Scientist: The target is a nucleotidyltransferase domain from Bacteroidales: MNRKELVKRLKYMIKSVAPNSQTILYGSEARGEAKQNSDIDILILVDKDTVSPMEEDVITAPIYDLEIETGTIISPIVMTRKAWEAAKRKTVFYYNVMKDGVLL

The starting antibody Fv is: VH: QVQLVQSGAEVKKPGASVKVSCKASGYTFTDDPTHWVRQAPGQGLEWMGRIYPGVGVTKYAPRLQDRVTMTRDTSTSTVYMELSSLRSEDTAVYYCARDEPGYFSMAYWGQGTTVTVSS VL: DVVMTQSPLSLPVTLGQPASISCKSSQSLVDNNGDTYLNWFQQRPGQSPRRLIYEASNRASGVPDRFSGSGSGTDFTLKISRVEAEDVGVYYCMQSLQAPYTFGQGTRLEIK

Structure prediction before any mutation:
């Protein structure tokens, strides 16, 4: 499976388990600079006030299964949209994701 | 090679419940969604909902969300659809359909299960 | 809910002639990445539905190349270049952009 197909599969998987979420691809994959062994970095924003560890596991467990199947490291961050918006203009991470991120 | 085999026909009284099974075979039970779609006699297709069997997450059609429950048994590669408080208008053929990886497209279909609700 | 409207609802066709079925959605079926969530199914008499086309134009495995899908946004077309006797049945479009997933009313194709 090539990396474009993997990202497409990842998009559909997240929509399957978290249909009201928004996924942003960032890092080297989003910039078109990924190498063979690069991680796929994704930020998953959920429309809830809070996300419990169990709720996060529902989203991330299928992602880990996809890692095992493909041998590609996928690095998810799950957070609420509210927490993400609260980070606006306060972190280098927020700035870098907004600069280079690709909405999936 | 993916095959979906459903349970047999059911005859029910109004107010009862029905539980239909859909067993996947041929390939491993995957994390792709399984949908339930029904078709009343002489009518079109109505999506009832889906289940992502790996973690059990469901999404139901709003018209049916108060009466439909979807579950799975990963050890037997089987998904279930239960419809409660049956009415005569629930008489239909009930299909399970499964996506292929990467596409919400209902790539594979079961043979259908006829449910008849009559007094 | 996204409403899917098919036309015609009844389509008599002479064997060997082309057939065309229209499907319109009440909103765009294209997402931010350009992916299109429009699917076509065939239901032969007495059988389960069978997927023909996914993502508007991709032919499913095992589907003859006389079937093709086209369209974008809200307007989609299924074409059969030369109708054969085995093509008799009902054809449905379906959107899978957002739940509830919704089907068109169906187009009954008959040989005249």
């Amino acid at each position: 499976m090539n990396r474009k197909e993997l990202v497409k599969r990842l998009k559909y998987m997240i929509k399957s388990v978290a249909p009201n979420s928004q996924t942003i691809l960032y890092g080297s994959e989003a910039r078109g600079e990924a190498k063979q062994n690069s991680d796929i970095d994704i930020l998953i924003l959920v429309d809830k006030d809070t996300v419990s560890p169990m709720e996060e596991d529902v989203i991330t467990a299928p992602i880990y299964d996809l890692e095992i199947e493909t041998g590609t490291i996928i690095s998810p961050i799950v957070m609420t949209r509210k927490a993400w918006e609260a980070a606006k203009r306060k972190t280098v991470f927020y700035y870098n994701v907004m600069k280079d991120g690709v909405l999936l | 090679q993916v095959q979906l085999v459903q349970s047999g026909a059911e005859v029910k009284k109004p107010g009862a419940s029905v539980k239909v099974s859909c067993k996947a075979s041929g390939y491993t039970f995957t994390d792709d969604p399984t949908h339930w779609v029904r078709q009343a006699p002489g009518q079109g297709l109505e999506w009832m909902g889906r289940i992502y069997p790996g973690v059990g997450v469901t999404k139901y059609a709003p018209r049916l969300q108060d009466r439909v429950t979807m579950t799975r048994d990963t050890s037997t590669s089987t998904v279930y659809m239960e419809l409660s408080s049956l009415r005569s208008e629930d008489t239909a053929v009930y299909y399970c359909a499964r996506d292929e990886p990467g596409y919400f497209s209902m790539a594979y279909w079961g043979q259908g299960t006829t449910v008849t609700v009559s007094s | 809910d996204v409403v899917m409207t098919q036309s015609p609802l009844s389509l008599p066709v002479t064997l060997g002639q082309p057939a065309s079925i229209s499907c319109k959605s009440s909103q765009s079926l294209v997402d931010n990445n350009g992916d299109t969530y429009l699917n076509w199914f065939q239901q032969r008499p007495g059988q389960s539905p069978r997927r023909l086309i996914y993502e508007a134009s991709n032919r499913a495995s095992g589907v003859p190349d006389r079937f093709s899908g086209s369209g974008s946004g809200t307007d989609f077309t299924l074409k059969i270049s030369r109708v054969e006797a085995e093509d008799v049945g009902v054809y449905y479009c379906m959107q899978s952009l957002q739940a509830p997933y919704t089907f068109g009313q169906g187009t009954r194709l008959e040989i005249k």

Where do they meet?

Colleague: Mostly on target helices, which present basic Lys8, Arg9, Lys11 and Lys15, a patch around Tyr12, Ser16, Val17 and Pro62, and acidic Asp65. Loop residues Leu103 and Leu104 also take part. Antibody residues are marked heavy or light, and numbering is sequential along each chain. All structures and outcomes here are computed predictions, untested by experiment.

Scientist: Heavy Gly54, in CDR-H2, has no steady target contact. What does G54R do?

Colleague: It is predicted to stabilize the complex and becomes the baseline, the design that further swaps build on. The arginine lies against Pro62 and forms a salt bridge with Asp65, probably helping by reaching surface that glycine cannot.

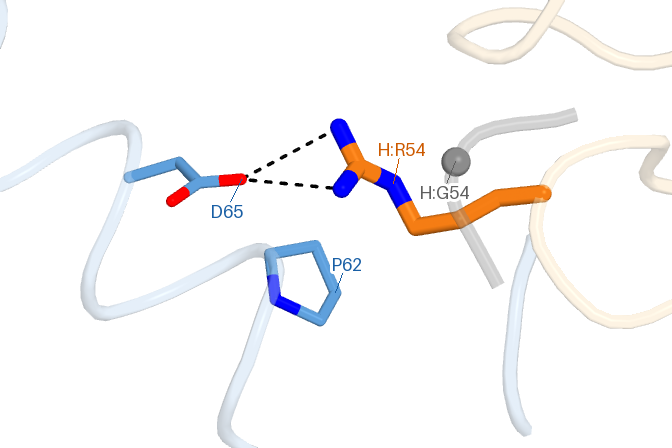
Heavy G54R beside Pro62 and Asp65, with the old side chain gray, the new one orange and target residues blue. Dashes in these pictures mark polar contacts in a single prediction; only those that persist from model to model count as bonds in the text.

Scientist: Heavy Val57 now touches Pro19, and light Glu55 pairs with Lys8. What about heavy V57S/light E55R?

Colleague: That variant underperforms badly in silico. No reliable pose emerges, so its contacts cannot be read. Arginine might repel Lys8, but the two swaps are not separated here.

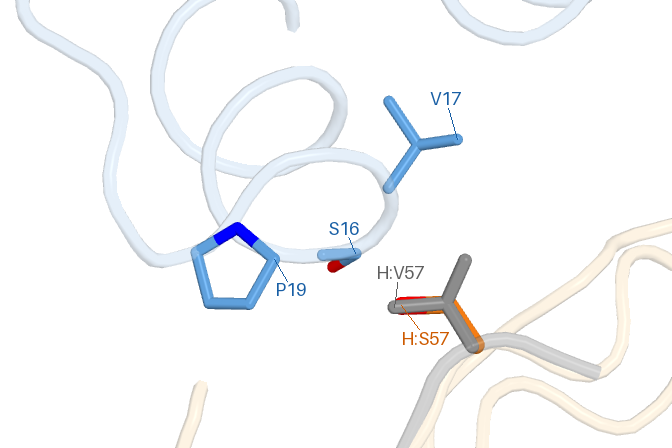
Heavy V57S, laid onto the earlier pose, with target Ser16, Val17 and Pro19.

Scientist: And heavy P33L/Y52F? The CDR-H1 proline touches Ser16, and the CDR-H2 tyrosine touches Ser16 and Val17.

Colleague: The pair outperforms the baseline in silico, and both are kept. Heavy Leu33 sits against Tyr12 and Ser16, with a backbone hydrogen bond to Tyr12, while heavy Phe52 adds Pro62 to the old contacts. Heavy Asp99 also gains a hydrogen bond to Tyr12. Better nonpolar packing plausibly helps, though neither swap can take sole credit.

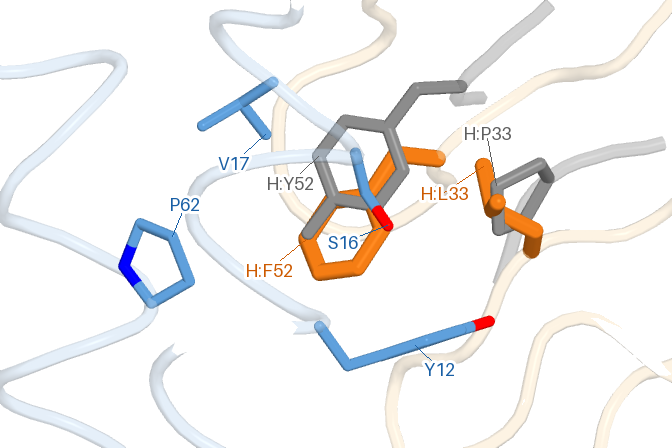
Heavy P33L/Y52F with target Tyr12, Ser16, Val17 and Pro62.

Scientist: Next door, heavy Asp32 rests against Tyr12. How does D32H fare?

Colleague: It is predicted to destabilize the complex. Histidine only grazes Tyr12, and several other contacts shift, suggesting that the ring fits this spot poorly.

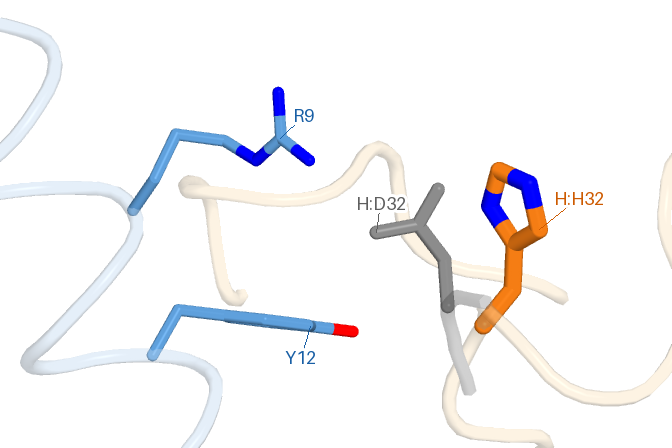
Heavy D32H near target Arg9 and Tyr12.

Scientist: Heavy Arg54 pairs with Asp65, and heavy Phe104, in CDR-H3, contacts Tyr12 and Lys15. What happens with R54Y/F104L?

Colleague: This variant underperforms in silico. Heavy Tyr54 touches Ala61 and Pro62 and hydrogen-bonds to Asp65, but the salt bridge is gone, while heavy Leu104 keeps only Tyr12. Either swap could be responsible.

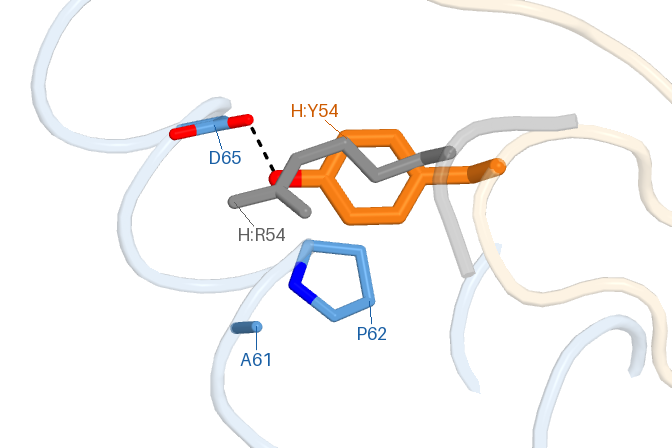
Heavy R54Y beside target Ala61, Pro62 and Asp65.

Scientist: What about heavy R50M/P101Y? The arginine hydrogen-bonds to the backbone of Lys15 and Ser16, and the proline leans on Arg9.

Colleague: Together they are predicted to destabilize the complex. Methionine cannot replace those bonds and merely brushes Pro19. The tyrosine retains Arg9, but heavy Tyr103 loses Lys8, so the cost may come from the missing bonds or a disturbed CDR-H3.

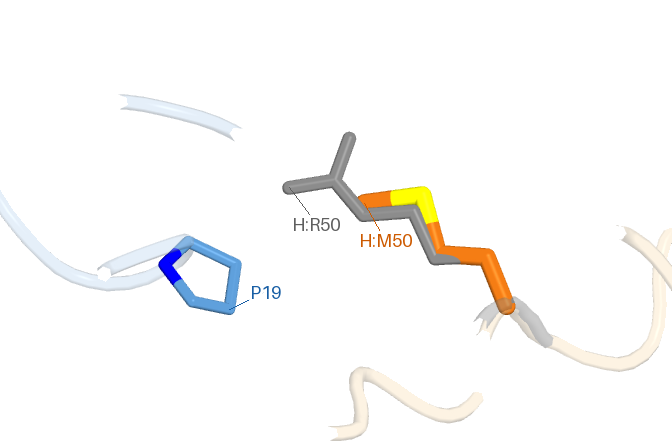
Heavy R50M near target Pro19, with the old binder laid onto the new pose.

Scientist: Suppose light Glu55, the CDR-L2 partner of Lys8, changes alone, as E55M?

Colleague: In silico, it underperforms by a wide margin. Methionine hardly reaches Lys8, light Asp35 also loses its salt bridge to that lysine, and some heavy-chain contacts go. Since methionine is similar in length, the negative charge is probably what anchors this region.

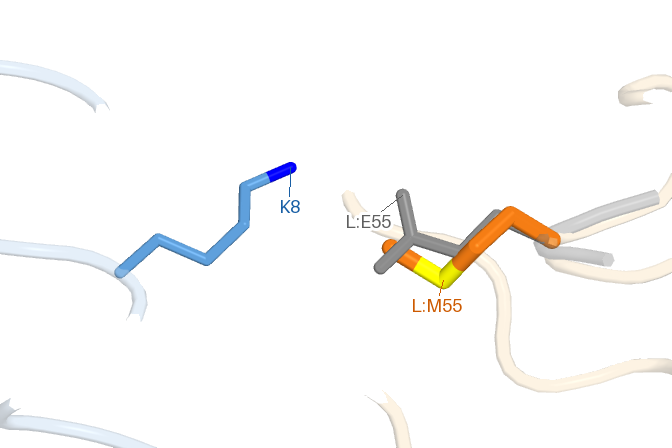
Light E55M beside target Lys8.

Scientist: Heavy Gly102, in CDR-H3, skims Lys8, Arg9 and Tyr12. What does G102A give?

Colleague: A tie in silico, so glycine stays. The added methyl group settles against Lys8 and Arg9, apparently tolerated but contributing little.

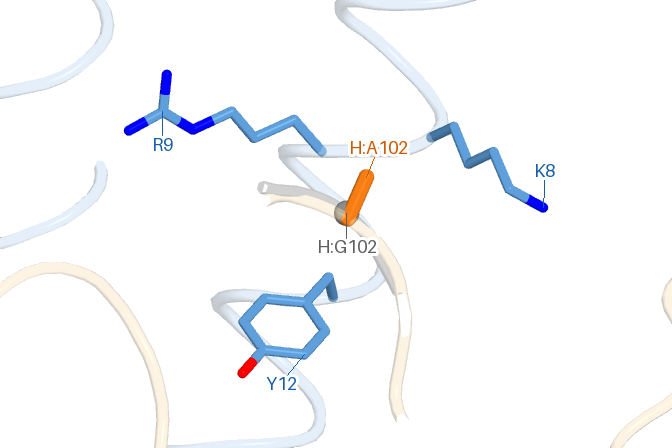
Heavy G102A with target Lys8, Arg9 and Tyr12.

Scientist: And heavy F104G, where the ring lies against Tyr12 and Lys15?

Colleague: That swap is predicted to destabilize the complex severely. Glycine makes no lasting contact, heavy Leu33 loses its hydrogen bond to Tyr12, and heavy Tyr103 leaves Lys8. Having no side chain here may loosen the whole loop.

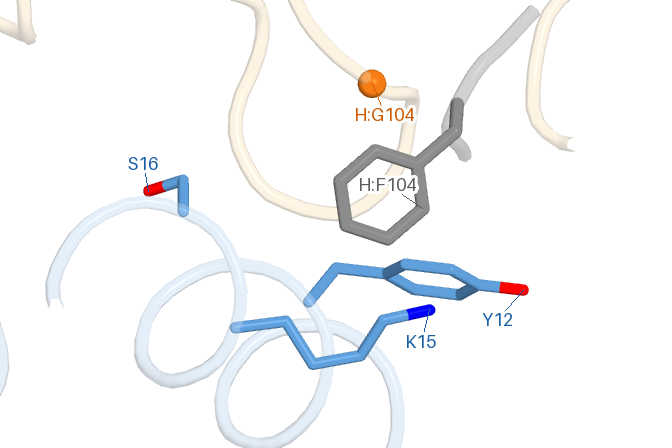
Heavy F104G with target Tyr12, Lys15 and Ser16.

Scientist: Heavy Asp32 touches Tyr12. Light Asn33, in CDR-L1, touches Leu104 and hydrogen-bonds to Lys11 and the Leu103 backbone. How does heavy D32T/light N33D do?

Colleague: It outperforms in silico and becomes the baseline. Threonine keeps the Tyr12 contact. Light Asp33 still touches Leu104 and trades the hydrogen bonds for a salt bridge with Lys11. The gain could reflect that pairing or the removal of a charge beside Tyr12.

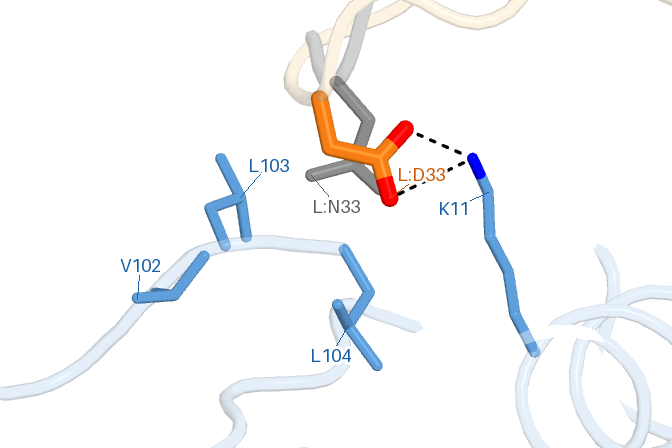
Light N33D with target Lys11, Val102, Leu103 and Leu104.

Scientist: Back at heavy Phe104, still against Tyr12 and Lys15, what about F104T?

Colleague: Predicted stability is about unchanged, and the swap is not kept. Threonine scarcely touches Tyr12, so the aromatic contacts seem dispensable in this baseline. Perhaps a branched side chain preserves a loop shape that glycine cannot.

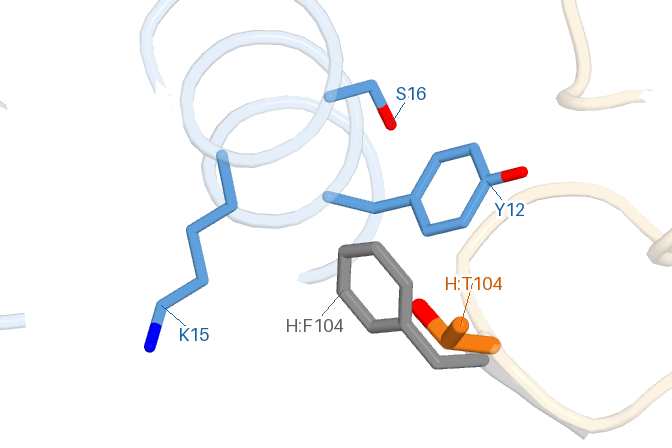
Heavy F104T with target Tyr12, Lys15 and Ser16.

Scientist: Heavy Arg50 bonds to the backbone of Lys15 and Ser16, and light Asn32 touches Leu103. What comes of heavy R50D/light N32L?

Colleague: It performs much like the baseline in silico, and neither swap is adopted. Aspartate has no steady contact, leucine only brushes Leu103, and heavy Lys59 picks up Pro19. The contacts do not explain the tie, but it suggests that losing the arginine's bonds need not be costly.

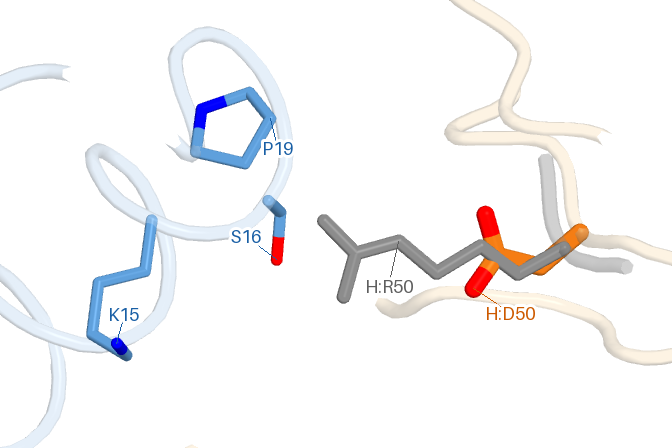
Heavy R50D near target Lys15, Ser16 and Pro19.

Scientist: Light Asp33 pairs with Lys11 and touches Leu104. And D33G?

Colleague: The prediction hardly moves, so aspartate remains. Glycine makes only glancing contact with Lys11, Leu103 and Leu104. Light Asp31 and light Asp35 already pair with Lys11, which may make another acid redundant. That hints that heavy D32T mattered in the earlier pair, without proving it.

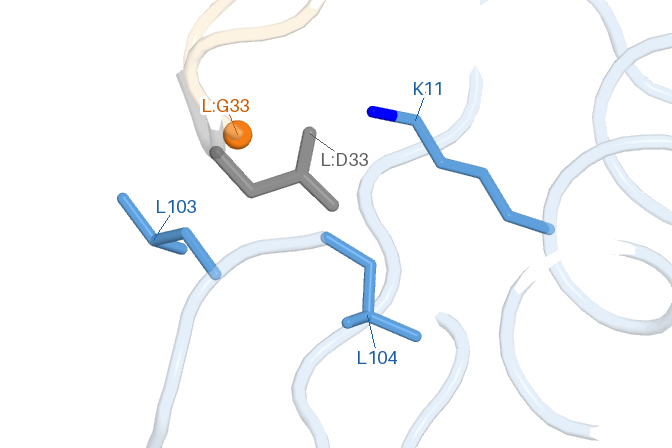
Light D33G with target Lys11, Leu103 and Leu104.

Scientist: How about heavy Y103V/light D35Y? The tyrosine rests on Lys8, and the aspartate bridges Lys8 and Lys11.

Colleague: The combination underperforms in silico. Heavy Val103 just grazes Lys8 and Tyr12, while light Tyr35 contacts Lys8 without either salt bridge. Lost charge pairing and reduced packing are both plausible causes.

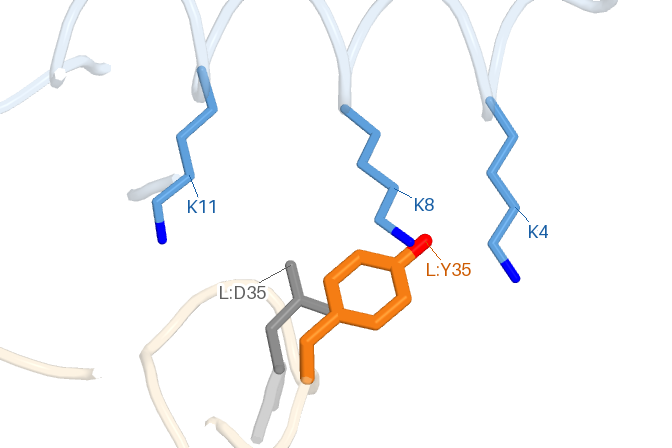
Light D35Y with target Lys4, Lys8 and Lys11.

Scientist: Heavy Leu33 sits against Tyr12 and Ser16, and heavy Arg54 pairs with Asp65. What does L33N/R54S do?

Colleague: It comes out level in silico, leaving the baseline in place. Asparagine keeps the backbone bond and adds hydrogen bonds to Tyr12 and Ser16, while serine loses Asp65 and barely reaches Pro62. The new bonds may offset the lost salt bridge, or both changes may matter little.

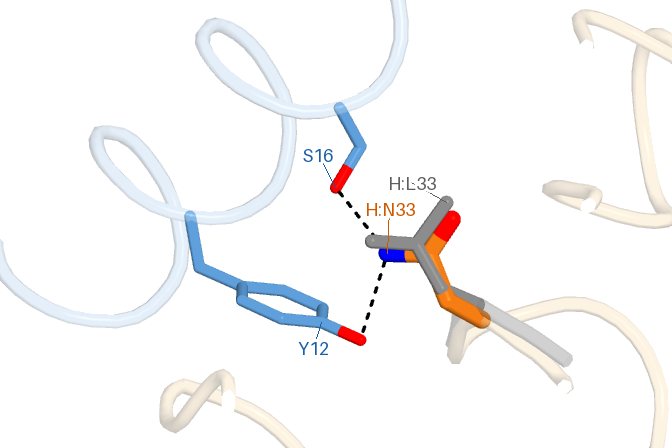
Heavy L33N beside target Tyr12 and Ser16.

Scientist: Heavy Val55 touches Val58, and light Tyr37 hydrogen-bonds to Lys11. What about heavy V55Y/light Y37R?

Colleague: This variant is predicted to destabilize the complex greatly. Heavy Tyr55 spreads over Val17, Val58 and Pro62, while heavy Phe52 loses Pro62. Light Arg37 puts a positive charge near Lys11. Repulsion, crowding or both could account for it.

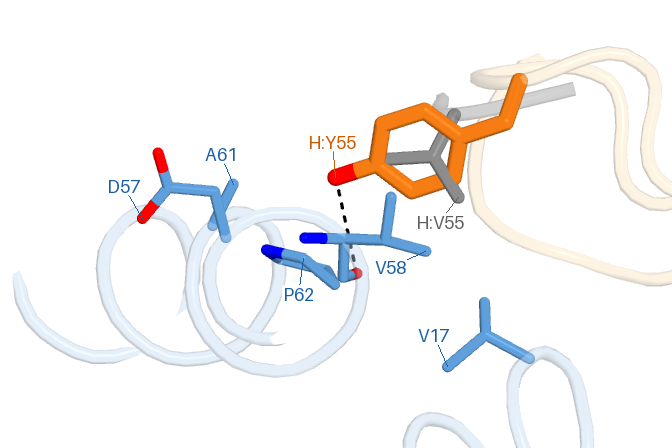
Heavy V55Y with target Val17, Asp57, Val58, Ala61 and Pro62.

Scientist: And heavy R54A/G102Y? The arginine pairs with Asp65, and the glycine skims Lys8, Arg9 and Tyr12.

Colleague: It underperforms the baseline in silico. Alanine makes no steady contact. Tyrosine presses against Lys8, Arg9 and Tyr12, but heavy Pro101 loses Arg9. The new packing may fail to repay the lost salt bridge, or the bulky ring may itself disturb the loop.

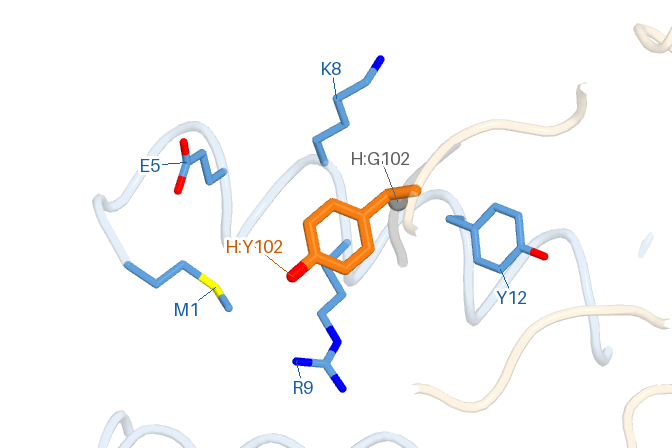
Heavy G102Y with target Met1, Glu5, Lys8, Arg9 and Tyr12.

Scientist: Which design is best overall?

Colleague: The one carrying heavy D32T/P33L/Y52F/G54R and light N33D. It far outperforms the start in silico, with a confidently predicted interface: VH: QVQLVQSGAEVKKPGASVKVSCKASGYTFTDTLTHWVRQAPGQGLEWMGRIFPRVGVTKYAPRLQDRVTMTRDTSTSTVYMELSSLRSEDTAVYYCARDEPGYFSMAYWGQGTTVTVSS VL: DVVMTQSPLSLPVTLGQPASISCKSSQSLVDNDGDTYLNWFQQRPGQSPRRLIYEASNRASGVPDRFSGSGSGTDFTLKISRVEAEDVGVYYCMQSLQAPYTFGQGTRLEIK

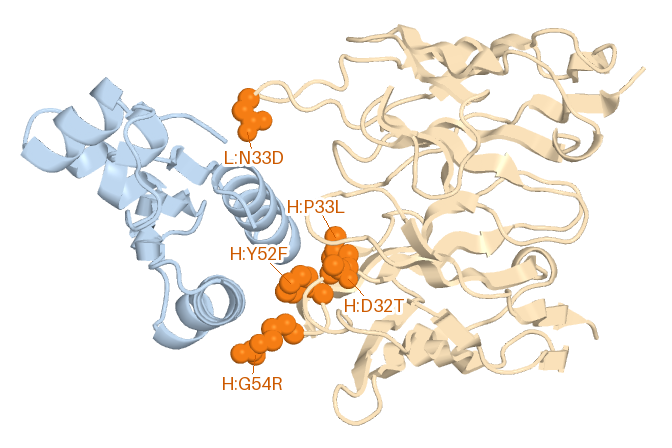
The final complex, with the target pale blue, the binder pale orange and side chains that differ from the start as orange spheres.

Scientist: So what does this target want from a binder?

Colleague: The predictions favor acidic light-chain residues facing Lys8 and Lys11. Light Glu55 has the clearest support, accompanied by light Asp31, light Asp35 and the hydrogen bond from light Tyr37, while the acid at light 33 looks optional.

On the heavy chain, they favor threonine at 32, leucine at 33 and phenylalanine at 52 across the patch formed by Tyr12, Ser16, Val17 and Pro62, with arginine at 54 reaching Asp65. Asparagine at heavy 33 combined with serine at heavy 54 does about as well. Heavy 104 appears to need a side chain, though threonine suffices.

They argue against glycine at heavy 104, histidine at heavy 32 and removing the charge at light 55. Less certainly, since those swaps come in pairs, they disfavor arginine near Lys8 or Lys11 and bulky rings at heavy 55, 101 or 102, even where a ring adds contacts.